Side-chain replacements in a minibinder against a carboxypeptidase regulatory-like domain

An exposed β-strand poses a mixed chemical problem: its backbone offers hydrogen bonds in a fixed geometry, while its side chains can place hydrocarbon and charge side by side. The target here, a carboxypeptidase regulatory-like domain-containing protein from Chloroflexota, presents such a strand, with leucine and isoleucine alternating with arginines. All structures and binding outcomes described here come from computational prediction, and none has been measured experimentally.

Target sequence: MAELDLRIRTASLGGFVSDAESELPIVGAKIDIVAGPEEFELKRRIKRQGVSEWEWKHRKERIDRTQSRKDGSYYFANLPPGQYHLRCVAQKREFHYEVAEAEGVIVSPIPEDIAPMTNFVLTPVKPE

Starting binder, 84 residues: QEVEFKQPWVIVYIFLDGRWVEIVYRNVDGRLVAIERRIVSEERVDRLPFNTNGLTPEQIEAIRRMAVADALLVNPDDVDPADQ

Folding the sequences together gives this model.
Amino acid sequence: MAELDLRIRTASLGGFVSDAESELPIVGAKIDIVAGPEEFELKRRIKRQGVSEWEWKHRKERIDRTQSRKDGSYYFANLPPGQYHLRCVAQKREFHYEVAEAEGVIVSPIPEDIAPMTNFVLTPVKPE
Amino acid sequence: QEVEFKQPWVIVYIFLDGRWVEIVYRNVDGRLVAIERRIVSEERVDRLPFNTNGLTPEQIEAIRRMAVADALLVNPDDVDPADQ
């Protein structure tokens, strides 16, 4: 192993998740990569080998899923360059939010480029 | 300081006092601000891909100094749920 006492990851893409009505950040929202470039799909397929659908669905760490943090921010690191389709879902104790999707999200092949922001502003769905 | 960052997020793992600490930095006007600090397992750290793409040696050294300071602030009860 490396003798460094330090290891670093940088984000490939990310953004913020907020409530459309209150404008407050949404903590714990799930962001999934629905689709990505061929290299990403291959990596996902390799990670999925030998994993049942149930185990995959309930796995805590996946290359295609992240959660928003306390300030509403989320990120994906080490993504291959290309075009991504993202889906964001969140719920609270007494209500949920409309599912939001972002298509055409670009990860640049140039490593020094600033990662673009993809923000999700979620509409609460009131219970009836 | 004079060391500024372009990356919107930098995630750092540092081994200190017998444990790995994950620190999530968000870029605010060129400065990295720690928004989360938590204890993570060595097994998780060993599975993660790491890279310093787009960071200069000066930036990496600045991150190292900040990470030592931030890791000392970790709450011992703040353990990544994925490592439970």

The binder's first strand pairs with the target through backbone hydrogen bonds from Ile11, Tyr13 and Phe15 to target Arg9, Arg7 and Asp5, respectively. A binder loop carrying Phe50 and Asn51 meets the same target strand. Each variant is made from, and compared with, the working design, meaning the best binder so far. Replacements are always in the binder.

With Val10→Ala and Ile11→Ala, the binder is predicted to bind more weakly. Val10 only grazes target Ile8 and Arg9, whereas Ile11 rests against target Arg9 and Tyr75. Alanine offers less hydrophobic surface and favors strands less, either of which could matter, but the variant cannot be placed reliably on the target. The starting sequence remains the working design.

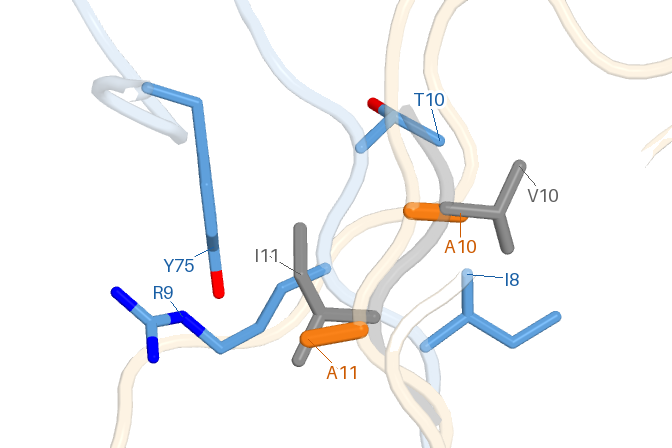
Ile11→Ala and Val10→Ala, with old side chains in gray, new ones in orange, and target Ile8, Arg9, Thr10 and Tyr75 in blue. These views use one predicted model apiece and draw its polar contacts as dashes; the discussion ignores those that don't recur across predictions.

Val45→Ile with Pro49→Glu is expected to enhance affinity. In the loop, Pro49 lies against target Asn78; Glu49 makes a backbone hydrogen bond to that residue and a salt bridge with target Lys43. Helical position 45 loses its contact with target Arg7, while binder Trp9 gains a backbone hydrogen bond with target Ala11. The new polar contacts are a plausible source of the gain, although the replacements are not separated. Both enter the working design.

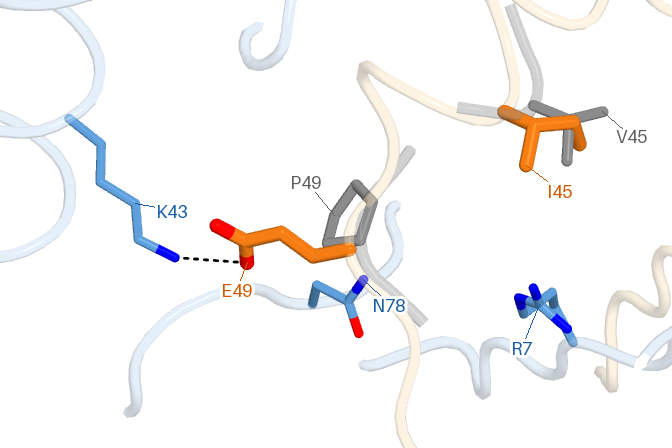
Pro49→Glu and Val45→Ile, with target Arg7, Lys43 and Asn78.

For Ile35→Lys with Glu49→Arg, the predicted effect is negative. Arg49 keeps the backbone bond to target Asn78 but cannot form a salt bridge with the like-charged target Lys43. On the third strand, Ile35 brushes target Asp71 and Ser73, and lysine finds no lasting partner. The charge reversal may explain the loss, and neither replacement is kept.

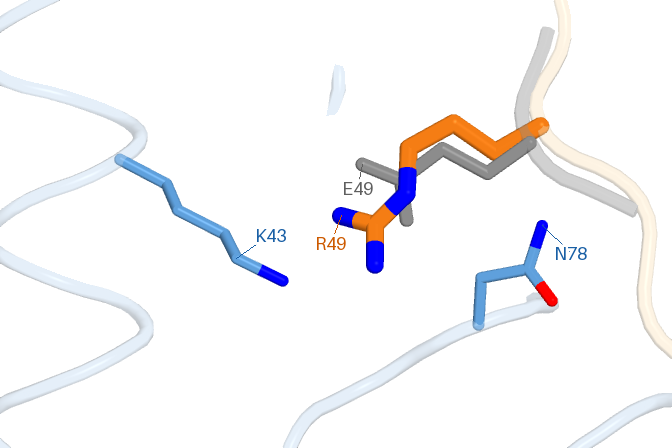
Glu49→Arg, with target Lys43 and Asn78.

Ile14→Phe and Glu22→Gln leave predicted binding essentially unchanged. The larger ring on the first strand touches target Asp5 as well as Leu6, but binder Val12 loses its contact with that leucine, suggesting an even exchange. Position 22, on the second strand, has no consistent target contact in either form. The working design stays as it is.

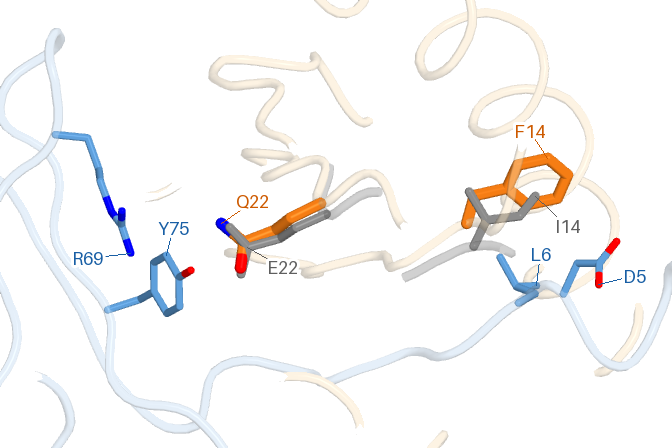
Ile14→Phe and Glu22→Gln, with target Asp5, Leu6, Arg69 and Tyr75.

The variant carrying Trp9→Phe and Phe50→Tyr is predicted to bind much more tightly. At the start of the first strand, Phe9 retains the backbone bond with target Ala11 and the packing against target Gly14, Ser73, Tyr75 and Met117, while giving up packing against target Ala11 and Gly15. Tyr50 covers target Arg7, Ile8 and Arg9, as phenylalanine does. Binder Pro8 leaves target Ile114, and binder Lys6 gains contacts with target Glu112 and Asp113 and a backbone bond with target Ala115. The smaller ring may let the preceding loop settle differently, though this variant alone cannot apportion the gain. Both replacements are carried forward.

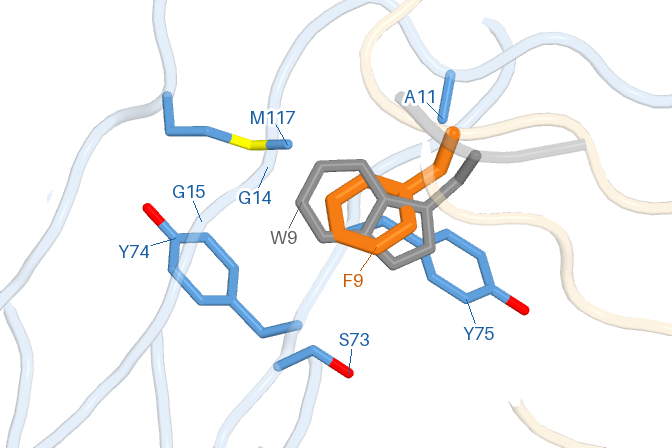
Trp9→Phe, with target Ala11, Gly14, Gly15, Ser73, Tyr75 and Met117.

Lys6→Glu with Asp17→Gly is predicted to be tolerated, with no clear gain, and is not adopted. Lys6 runs along the target loop from Pro111 to Ala115, whereas Glu6 only skims target Ile114, perhaps repelled by the acidic residues there. Binder loop position 17 makes no steady contact before or after. The contacts do not explain the unchanged outcome, which suggests that those of Lys6 are dispensable.

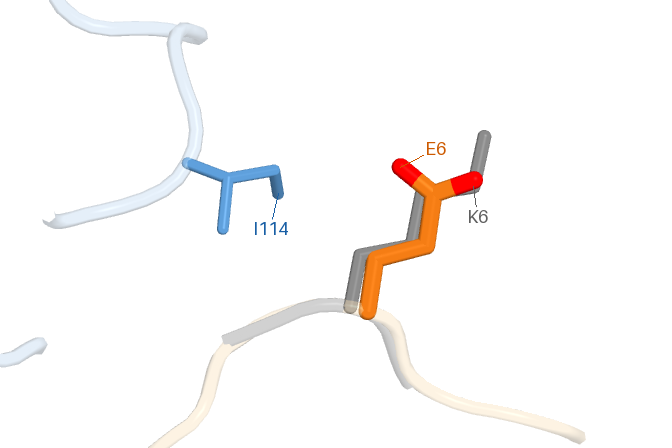
Lys6→Glu near target Ile114, with the old binder laid onto the new pose.

Val12→Trp with Asn51→Val is expected to reduce affinity sharply. Asn51 pairs its backbone with target Ile8 and Thr10 and makes further hydrogen bonds to target Thr10 and Asn78. Valine, whose side chain cannot hydrogen bond, loses this network and scarcely reaches the target. Trp12 adds target Ile8 to the Leu6 contact made by Val12, and binder Lys6 loses contacts with the target loop. Either the missing polar bonds or the added bulk on the first strand could be responsible, and the variant is set aside.

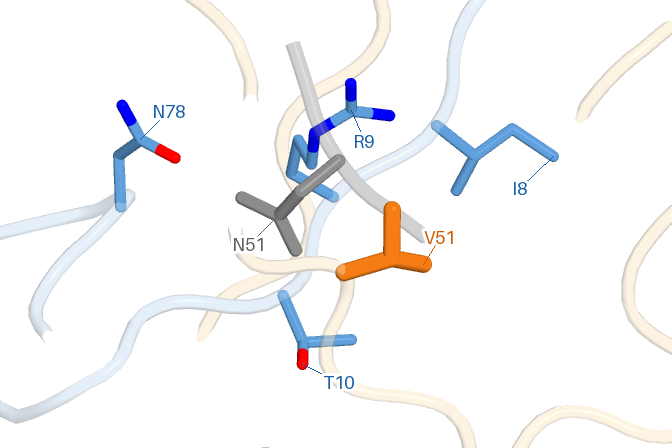
Asn51→Val, with target Ile8, Arg9, Thr10 and Asn78.

When Glu49→Met is combined with Arg64→Tyr, predicted binding is reduced. In the current working design, Glu49 makes backbone hydrogen bonds to target Arg9 and Asn78 and packs against the latter, without a steady salt bridge to target Lys43. Methionine keeps the bonds but loses the packing. On the second helix, Tyr64 retains target Leu6 but loses Leu4, as does binder Ile14. Thinner packing at both sites may account for the result, and neither replacement is retained.

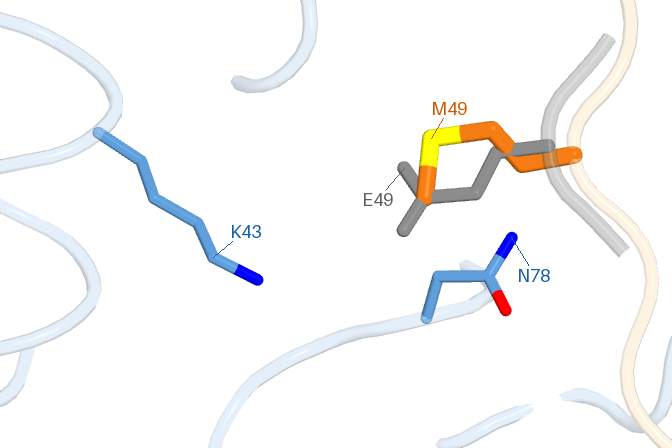
Glu49→Met, with target Lys43 and Asn78.

Val28→Glu with Tyr50→Phe has a roughly neutral predicted effect, so the working design stands. Position 28, on the second strand, has no stable target partner either way. Phe50 covers the same target residues, Arg7 to Arg9, although binder Glu49 and Asn51 lose some hydrogen bonding and binder Arg26 gains a bond to target Ser73. The hydroxyl thus appears to add little, which points to Phe9 as the likelier source of the earlier large gain.

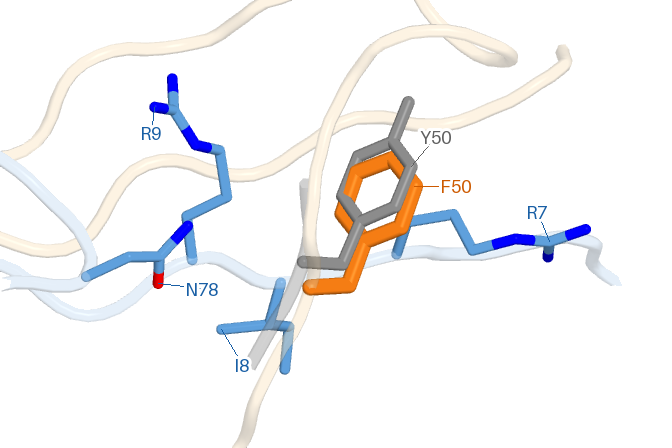
Tyr50→Phe, with target Arg7, Ile8, Arg9 and Asn78.

With Ile14→Met and Tyr50→Glu, predicted binding is about the same. Met14 touches target Asp5 in place of Leu4 and Leu6. Glu50 gives up the ring's contacts with target Ile8 and Arg9 but stays against target Arg7 and forms a salt bridge with it. Charge pairing may compensate for the lost packing. The variant is not carried forward.

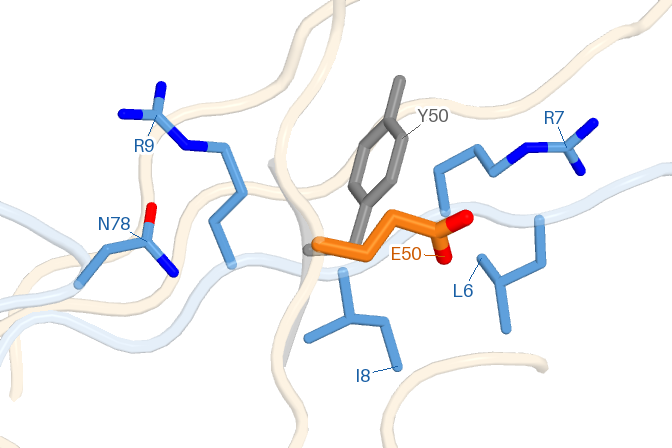
Tyr50→Glu, with target Leu6, Arg7, Ile8, Arg9 and Asn78.

The pair Glu49→Tyr and Asn51→His is predicted to be severely damaging and is dropped. Tyr49 still lies against target Asn78 but loses the backbone bonds to it and to target Arg9. His51 keeps only the backbone pairing with target Ile8, and binder Lys6 again loses contacts. Histidine is polar, so its failure to reproduce the bonds to target Thr10 and Asn78 suggests that the size and geometry of asparagine matter.

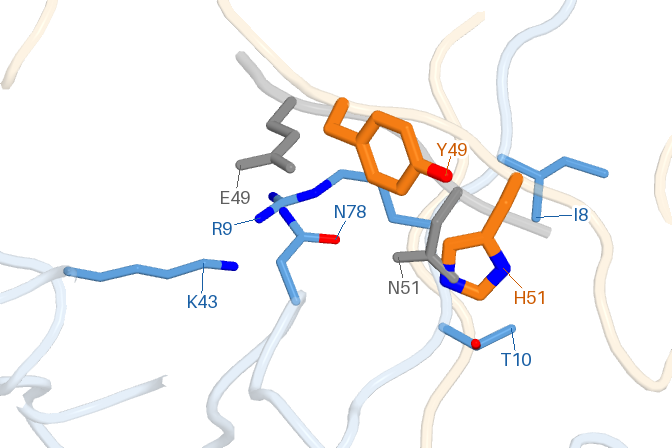
Asn51→His and Glu49→Tyr, with target Ile8, Arg9, Thr10, Lys43 and Asn78.

Ile11→Tyr and Trp20→Asn give a variant predicted to bind far more weakly. Tyr11 preserves the contacts of isoleucine and adds target Ala11. On the second strand, Trp20 lies against target Asp5 and Arg7, and the small asparagine holds neither. Losing an aromatic face beside arginine is a plausible cost, but the larger Tyr11 might also disturb the fit, since binder Lys6 loses contacts too. The working design is unchanged.

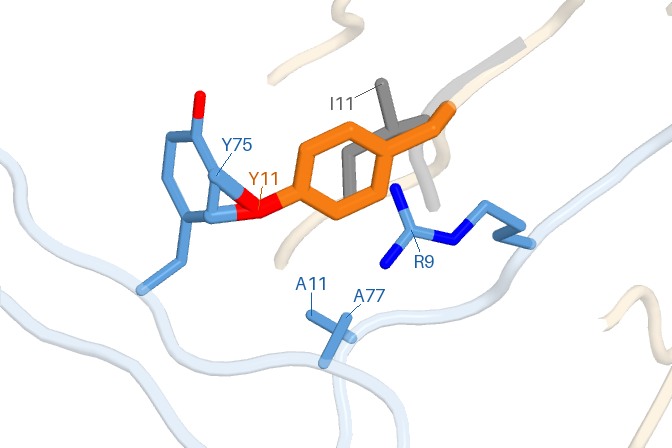
Ile11→Tyr, with target Arg9, Ala11, Tyr75 and Ala77.

Arg44→His together with Glu49→Gln is expected to reduce affinity and is not kept. Arg44, on the first helix, forms a salt bridge with target Glu61 while sitting near the like-charged target Arg9. Histidine removes both interactions and makes only marginal contact with that glutamate. Gln49 reproduces the contacts of Glu49 without its charge. The lost salt bridge is the most visible explanation, though neutralizing position 49 near basic target residues may contribute.

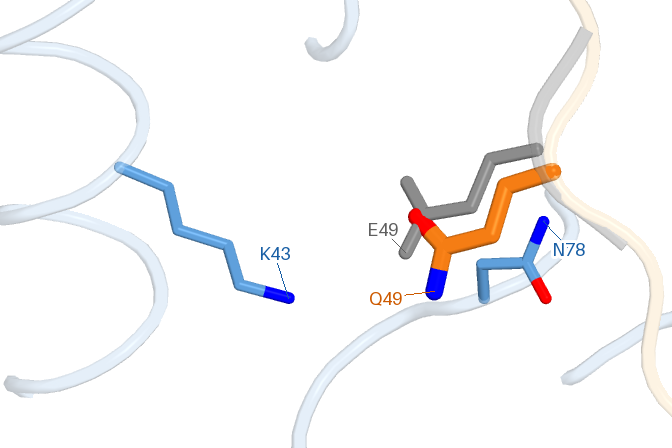
Glu49→Gln, with target Lys43 and Asn78.

For Pro8→Trp with Phe9→Thr, the predicted effect is negative. In the loop before the first strand, Pro8 contacts target Ala11, Ser12, Ala115 and Met117, whereas Trp8 contacts target Gly14 and Met117. Thr9 keeps its backbone bond and touches target Ala11 and Tyr75, but no longer reaches target Gly14, Ser73 or Met117. Tryptophan seems to cover only part of the surface that phenylalanine vacates. Both replacements are discarded.

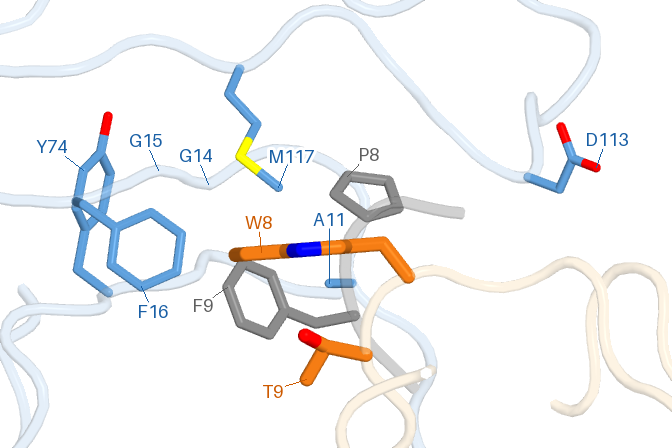
Pro8→Trp and Phe9→Thr, with target Ala11, Gly14, Gly15, Phe16 and Met117.

Combining Phe9→Tyr with Glu49→Lys greatly reduces predicted binding. Tyr9 gains a hydrogen bond to the backbone of target Gly15 but loses target Met117, and binder Lys6 and Gln7 shed contacts. Lys49 retains only the backbone bond to target Asn78. A hydroxyl may suit the surface at position 9 poorly, and lysine, like arginine earlier, puts positive charge near basic target residues. The two effects cannot be separated, and the working design stands.

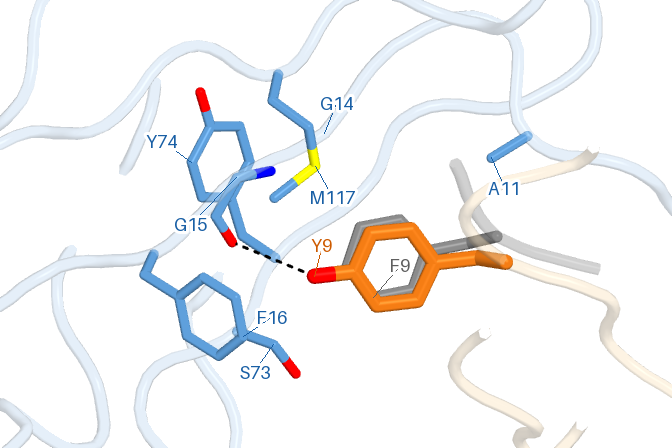
Phe9→Tyr, with target Ala11, Gly14, Gly15, Ser73 and Met117.

Phe5→Val with Glu36→Ile is predicted to be highly damaging. Loop position 5 only brushes target Ile114 with either side chain. On the third strand, Ile36 still touches target Arg69 but cannot make the salt bridge that Glu36 provides, and binder Ile63 loses contact with target Ile8. Because binder Arg38 also lies near target Arg69 in the working design, removing the acid may leave a repulsion uncompensated. The variant is not adopted.

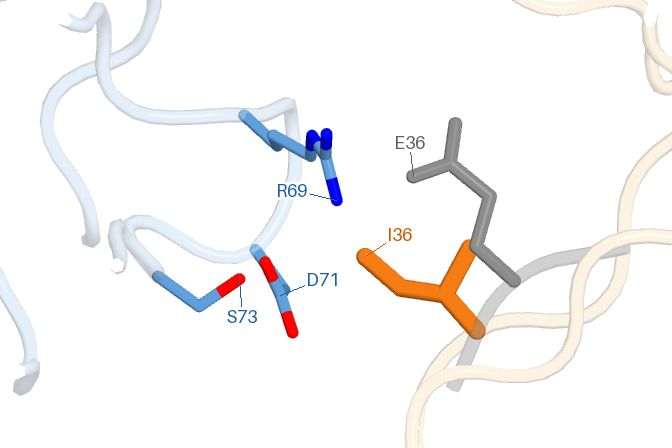
Glu36→Ile, with target Arg69, Asp71 and Ser73.

Val10→Leu and Glu49→Leu are together expected to lower affinity by a large margin. Leu10 packs against target Thr10, where valine only grazes the target strand. Leu49 loses the backbone bonds to target Arg9 and Asn78, and binder Lys6 loses contacts with the target loop. Since leucine has the same backbone groups as glutamate, the lost bonds suggest a shift in the fit, which either replacement could cause. Neither is kept.

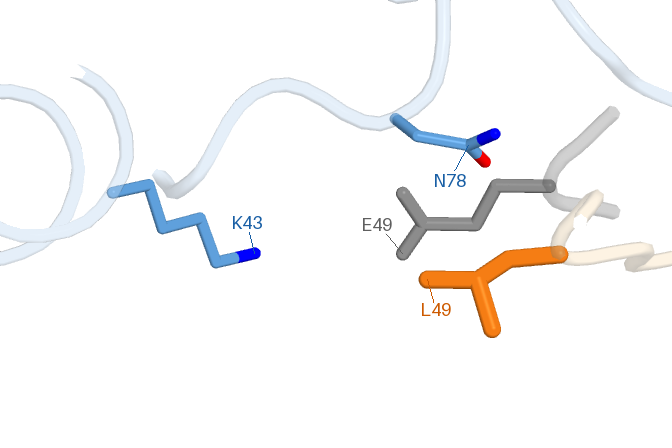
Glu49→Leu, with target Lys43 and Asn78.

With Ile14→Lys and Phe15→Gly, the binder is predicted to bind much more weakly. In the working design, Ile14 rests on target Leu4 and Leu6, and Phe15 pairs with the backbone of target Asp5. No dependable arrangement emerges for the variant, so its contacts are unknown. A charge beside the leucines and a flexible glycine could plausibly loosen this end of the first strand. The variant is set aside.

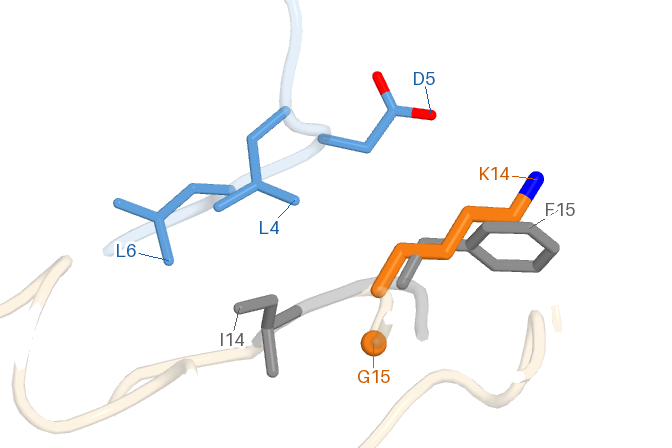
Ile14→Lys and Phe15→Gly near target Leu4, Asp5 and Leu6, with the variant laid onto the earlier design's pose.

The best design overall carries Trp9→Phe, Val45→Ile, Pro49→Glu and Phe50→Tyr. It is predicted to bind far more tightly than the starting binder, and its interface is modelled with confidence.

Final sequence: QEVEFKQPFVIVYIFLDGRWVEIVYRNVDGRLVAIERRIVSEERIDRLEYNTNGLTPEQIEAIRRMAVADALLVNPDDVDPADQ

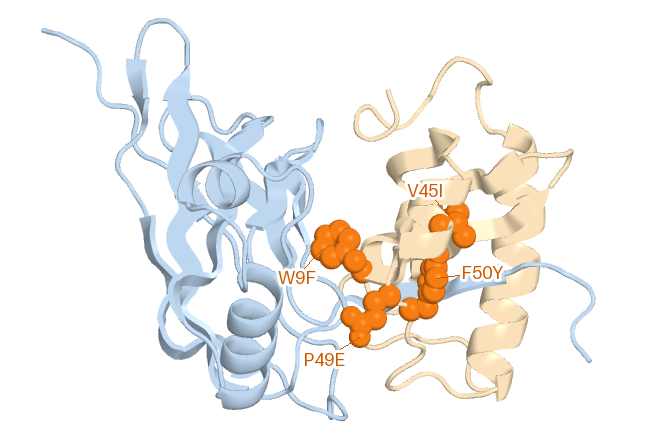
The whole final complex, with the target in pale blue, the binder in pale orange, and side chains that differ from the start as orange spheres.

The predictions favor a binder whose positions 9, 11, 13 and 15 pair with the target backbone from Ala11 to Asp5, supported by a loop that hydrogen bonds to the same strand and to target Asn78. Because replacements come in pairs, individual preferences remain inferences. They point to phenylalanine at binder position 9, isoleucine at 11, a large aromatic at 20, glutamate at 49 and asparagine at 51, with an acid at 36 facing target Arg69 and arginine at 44 facing target Glu61.

There is more latitude at binder position 6, at 14 among isoleucine, phenylalanine and methionine, and at 50, where either an aromatic ring or glutamate can meet target Arg7. The predictions disfavor stripping the pairing strand down to alanine or glycine, enlarging positions 10 to 12, placing positive charge at 49, removing the flanking salt bridges, and disturbing the hydrogen bonds around Asn51.